Engineer: This site mixes a hydrophobic helical surface with lysines and a loop carrying an aspartate. A binder has to cover the greasy part while finding partners for the polar groups beside it. The target is a helix-turn-helix domain-containing protein from Blautia: MAKYKAQITEMDIEIIKKMAANDMNVTQTALGLNYHRNTVVYHLEKIERITGHNPYSFYGLVELISKFG

The starting nanobody, numbered sequentially rather than by an antibody scheme, is: QVQLVESGGGLVQAGGSLKVSCAASGRTVSDMYMAWFRQAPGKEREFVSGIYRSGDTEYADSVKGRFTISRDNTKNTVSLQMDSLKPEDTAVYYCAAIDVRRRPGGGYVAALYWGQGTQVTVSS

Backbone model:
Amino acid sequence: MAKYKAQITEMDIEIIKKMAANDMNVTQTALGLNYHRNTVVYHLEKIERITGHNPYSFYGLVELISKFG
Amino acid sequence: QVQLVESGGGLVQAGGSLKVSCAASGRTVSDMYMAWFRQAPGKEREFVSGIYRSGDTEYADSVKGRFTISRDNTKNTVSLQMDSLKPEDTAVYYCAAIDVRRRPGGGYVAALYWGQGTQVTVSS
């Protein structure tokens, strides 16, 4: 996990956890964090690019929670 | 602490049906994200099906229309009905749960739990 440490921020980790809390619903995640939906999308795409795990899918979220949760 | 125990695996002929079940303890299944994964020898673990806390379901494309996930809050179980089975469905099937709770003072804690798996073998 050290290879992600400098690129994956605490904000990214909170977004991953909030996605899990909101049934992977981006709109509800954005509302719950008081962010614009596009901000959440930007961070999710960054997370996927860096880690290779799709945060919009159940499988990807399982892998992300395993690494950062 | 959540524990997950799978059951119902076995040997079945292609075209047949089988139901696997996952019994949870320590947490109500409707309060967690529950899912089935599978892993064939020499392959990566892959997502099969999930059920959200809302009751909404998701399926991998390879099983859509053949598999049905359900949960039973009275028995505290999640089940996977597998119809029209194919040899490529042969795998160890694992139950998984994500338990997400809000911290006092804000933020979230997420915990991932796995069962030990149940073998499904589909013969041609």

How does it sit?

Analyst: Every structure and outcome here is computed, not measured. The binder's framework residues F37, F47 and W114 cover target F58, Y59 and V62. CDR1 and CDR2 meet the target's D23 loop, while CDR3 lies across target K18, A21 and I65.

Engineer: What does I51->L/R102->Y/Y108->F do?

Analyst: That variant is less likely to bind, by the model, and no reliable pose emerges. In CDR3, phenylalanine lacks the hydroxyl that Y108 can offer target K18, which may outweigh removing R102's charge near that lysine. I51 only grazed the target.

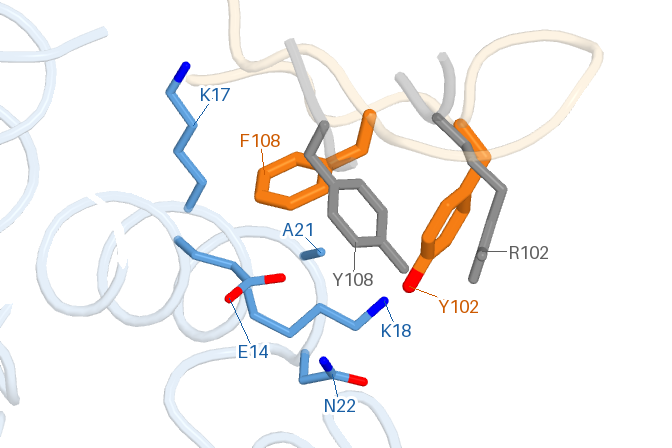
Y108->F and R102->Y near target K17, K18 and A21, with old side chains gray, new ones orange and target residues blue. Only one of the repeated predictions is pictured each time, with dashes for its possible hydrogen bonds; the discussion ignores those that don't recur across predictions.

Engineer: And Y33->L/Y52->F?

Analyst: This is expected to be a much stronger binder and becomes the incumbent. In CDR1, leucine gives up tyrosine's hydrogen bonds to target A20 and D23 but stays against target F58. F52 keeps its packing, and the backbone of binder R53 and S54 now bonds to target D23. Perhaps the smaller residue lets CDR2 settle onto that loop.

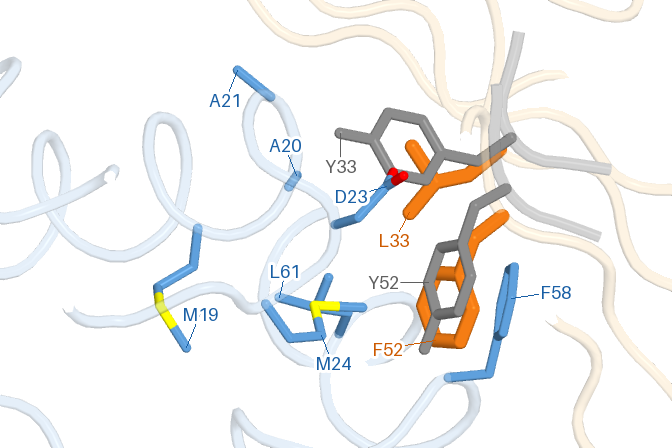
Y33->L and Y52->F beside target A20, D23, M24 and F58.

Engineer: How about E58->D/I98->V?

Analyst: By the model, binding is less likely. Both side chains shorten. Binder E58 hydrogen-bonded to the backbone of target F58, which aspartate hardly reaches. I98 touched target L61, V62 and I65, while valine keeps only I65. Reach seems to matter.

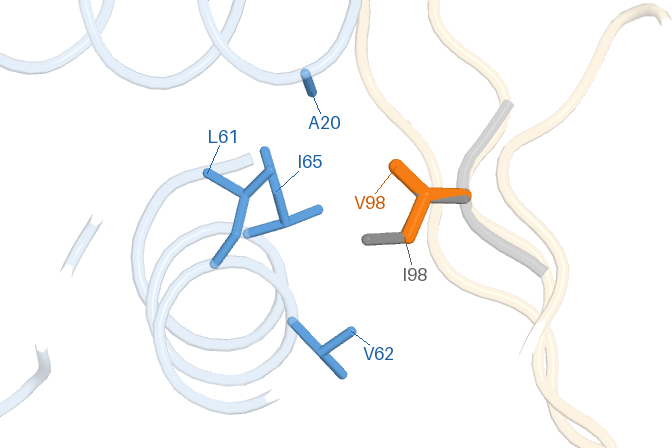
I98->V beside target L61, V62 and I65.

Engineer: What of L33->M/R53->I/E58->Y?

Analyst: A much weaker binder is expected. Methionine touches more of the target, but I53 loses arginine's hydrogen bond to the backbone of target A21, and binder Y58 finds no lasting contact. Extra packing apparently cannot replace those polar anchors.

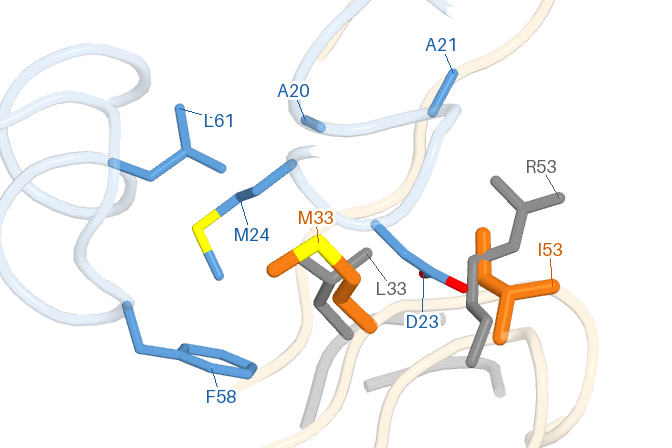
L33->M and R53->I near target A20, A21, D23 and F58.

Engineer: Take R53->E/L112->Y.

Analyst: It is far less likely to bind, by the model, with no dependable pose. Glutamate puts negative charge near target D23, and tyrosine may be too bulky where L112 rested on target V62 and S66.

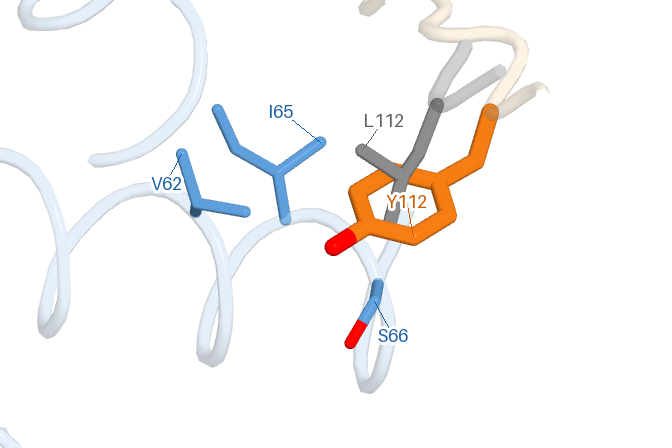
L112->Y beside target V62, I65 and S66.

Engineer: What happens with I98->T/Y108->W/L112->I?

Analyst: Expected binding is far weaker, again without a settled pose. Threonine brings polarity to I98's hydrophobic patch, tryptophan enlarges the ring that lay on target K17, K18 and A21, and isoleucine changes the branching near target V62. Any could be responsible.

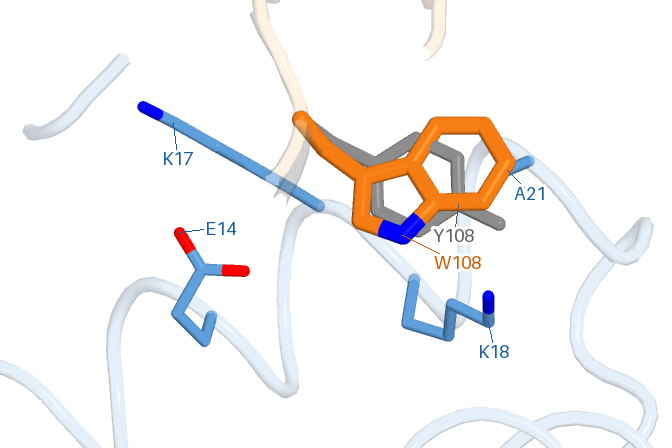
Y108->W near target K17, K18 and A21.

Engineer: And F52->Y/D56->R/A110->V?

Analyst: This variant is expected to be a stronger binder and takes over as incumbent. In CDR2, D56 had no stable contact, whereas arginine bonds to the backbone of target D23 and plausibly suits that acidic spot. Y52 and V110 keep their predecessors' partners, with valine offering more surface to target K17 and I65. The credit cannot be divided.

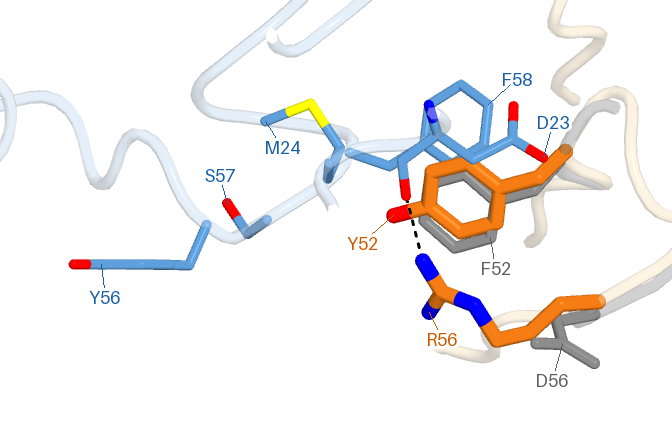
F52->Y and D56->R near target D23, M24 and F58.

Engineer: What about Y52->L/R103->L/Y108->R?

Analyst: The model makes binding far less likely. L52 keeps the same neighbours, and binder position 103 stays free. R108 trades tyrosine's packing on target K18 and A21 for a positive charge beside that lysine, so repulsion is a reasonable suspect.

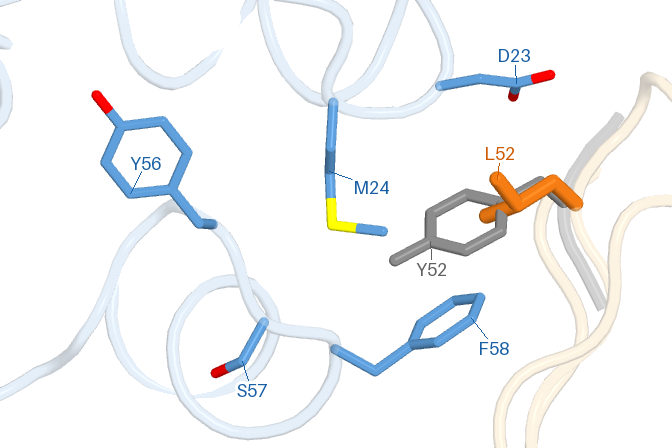
Y52->L beside target D23, M24 and F58.

Engineer: How does S54->E/R56->Y fare?

Analyst: It is expected to be a weaker binder. Glutamate replaces serine's side-chain bond to target D23 with a like charge, and Y56 loses arginine's bond to that residue's backbone. Binder R53 gains a salt bridge there, seemingly too little compensation.

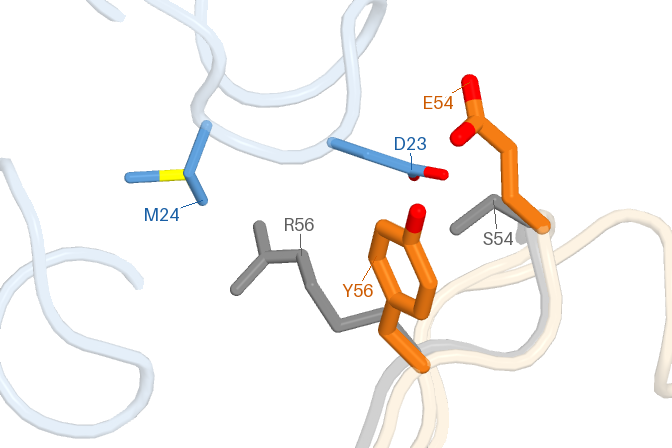
S54->E and R56->Y near target D23 and M24.

Engineer: Consider G107->S/V110->W.

Analyst: It is about as likely to bind, by the model, so the incumbent stays. S107, like glycine, just brushes target E14. Tryptophan spreads beyond target K17 and I65 onto I16, L61, L64 and G69, but binder S54 and E58 each lose a hydrogen bond. The changes may cancel.

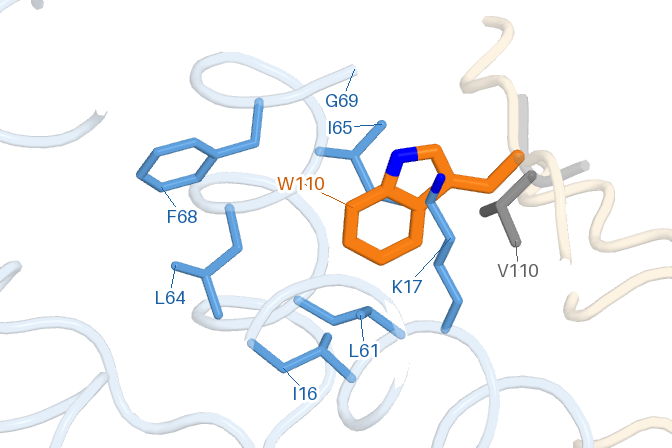
V110->W among target I16, K17, L61, L64 and I65.

Engineer: And G50->R/Y108->K?

Analyst: Expect a much weaker binder, with no credible pose. Arginine may not fit where glycine sat near target F58, and lysine replaces a packing ring with positive charge near target K18.

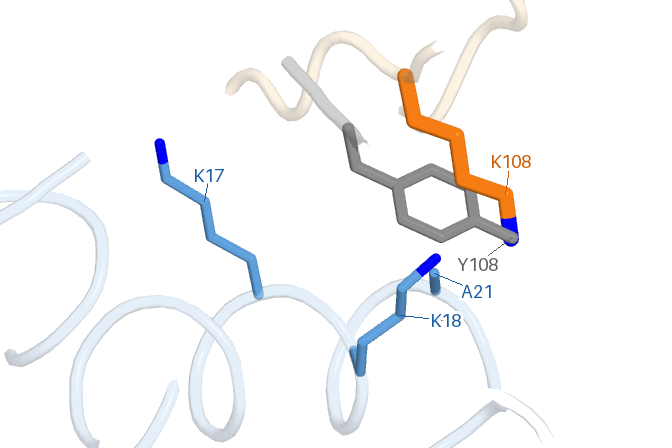
Y108->K near target K17, K18 and A21.

Engineer: What does M34->L/L112->V give?

Analyst: Expected binding is essentially unchanged, and neither substitution is kept. Binder position 34 remains at the fringe. V112 holds target V62 and exchanges target S66 for I65, suggesting a smaller aliphatic residue is tolerated.

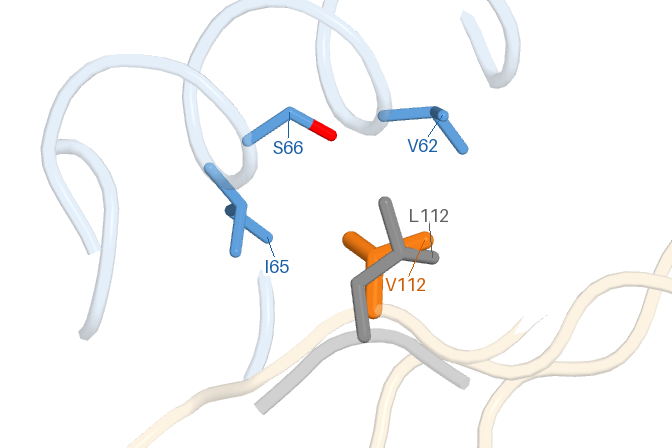
L112->V beside target V62, I65 and S66.

Engineer: Then A35->S/V110->L/L112->F?

Analyst: By the model, it is much less likely to bind. S35 and L110 keep their partners, but F112 loses target S66, and binder I98, V100 and W114 each shed a packing contact. The ring may push CDR3 away from the helices.

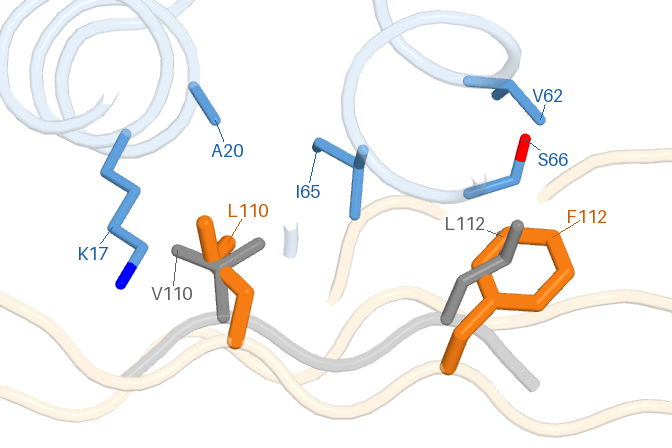
V110->L and L112->F near target K17, V62, I65 and S66.

Engineer: How about Y52->F/R101->T?

Analyst: This is expected to be a weaker binder, though the contacts don't explain why. Either ring lies on target D23, M24 and F58, and neither residue at binder position 101 holds a steady contact.

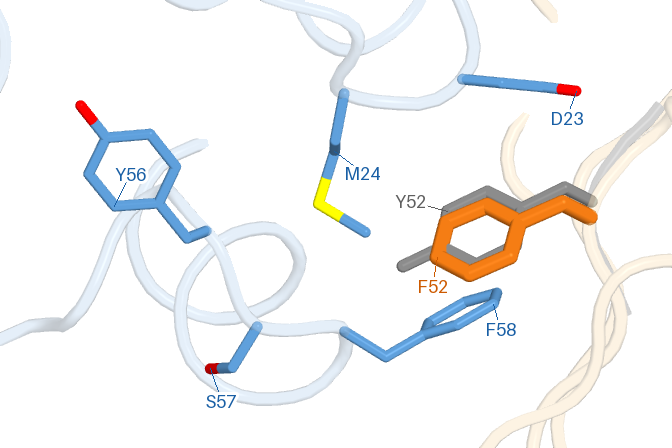
Y52->F beside target D23, M24 and F58.

Engineer: And E58->P/V110->I?

Analyst: Binding becomes far less likely, by the model. I110 keeps valine's partners. Proline still touches target F58 but loses the hydrogen bond to its backbone, and may also distort the binder's strand.

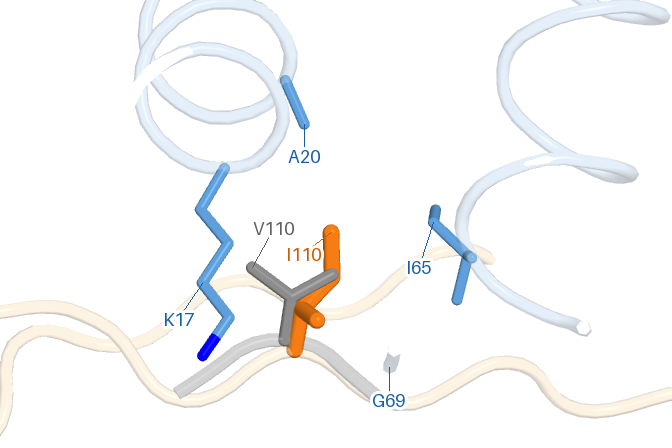
V110->I near target K17 and I65.

Engineer: What about M34->V/S54->G?

Analyst: It is expected to be a stronger binder and is the new incumbent. V34 remains peripheral, and G54 drops serine's side-chain bond to target D23 while keeping the backbone one. The contacts show no gain, though glycine might ease the CDR2 turn.

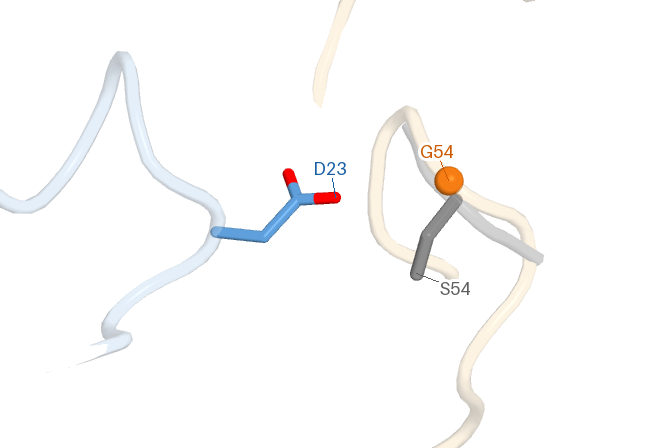
S54->G beside target D23.

Engineer: What does L33->Y/V34->M do?

Analyst: The model rates it far less likely to bind and cannot place it with confidence. Both substitutions restore starting residues. Tyrosine, replacing the leucine on target F58, may crowd the way CDR2 now meets target D23.

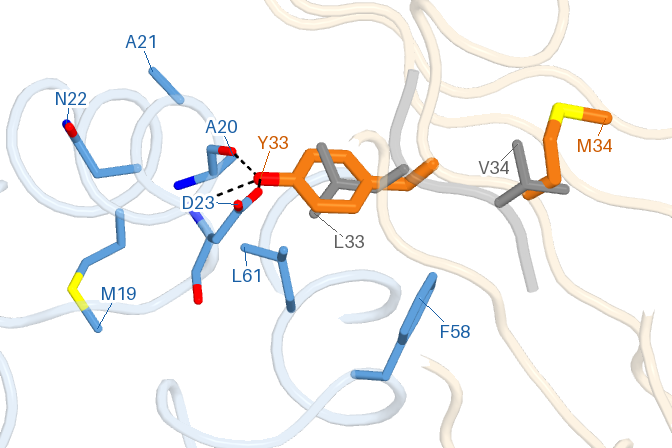
L33->Y and V34->M near target A20, D23 and F58.

Engineer: And L33->I/G50->D/G54->R?

Analyst: A far weaker binder is expected. I33 adds contact with target A20, and R54 forms a salt bridge with target D23. But D50 presses a charge against target F58, while binder Y52 and E58 lose their packing and hydrogen bond there, respectively. Burying that carboxylate could be the cost.

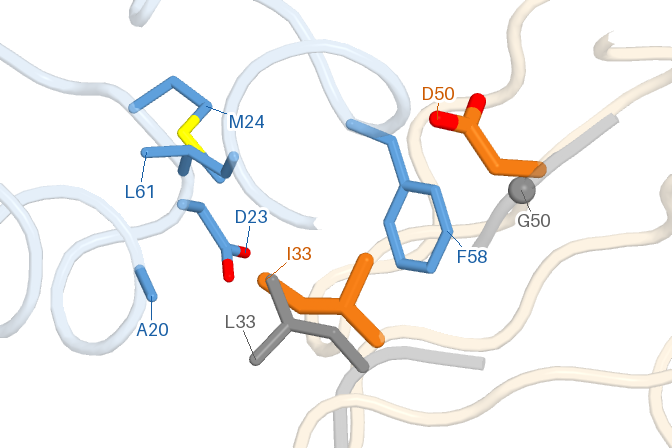
L33->I and G50->D near target A20, D23 and F58.

Engineer: Which design is best overall?

Analyst: The incumbent, which differs from the start by Y33->L/M34->V/S54->G/D56->R/A110->V. It has a confidently predicted interface and is expected to be a much stronger binder than the starting nanobody: QVQLVESGGGLVQAGGSLKVSCAASGRTVSDMLVAWFRQAPGKEREFVSGIYRGGRTEYADSVKGRFTISRDNTKNTVSLQMDSLKPEDTAVYYCAAIDVRRRPGGGYVVALYWGQGTQVTVSS

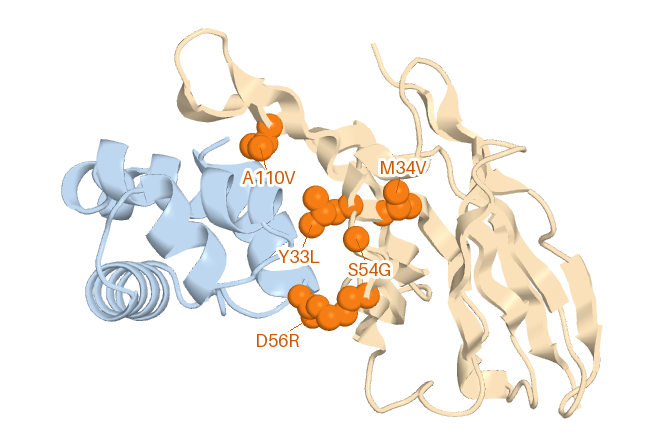
The final complex, with the target pale blue, the binder pale orange and side chains that differ from the start as orange spheres.

Engineer: So what does this target want from a binder?

Analyst: The predictions favor hydrophobic cover for target F58, Y59 and V62, from binder L33, F37, F47, Y52 and W114. Along the helices they favor aliphatic side chains at binder 98, 100, 110 and 112, with tyrosine at 108 against target K18 and A21. For polar anchors, they favor binder R53, R56 and E58 bonding to the target's backbone, and glycine at 54 presenting its own backbone to target D23.

Since substitutions came in groups, the warnings are inferences. Avoid acids near target D23, positive charge at binder 108, charged residues at 50, and rings at 112 or, in this setting, 33. Added contacts alone do not ensure better predicted binding, especially when those backbone anchors are lost.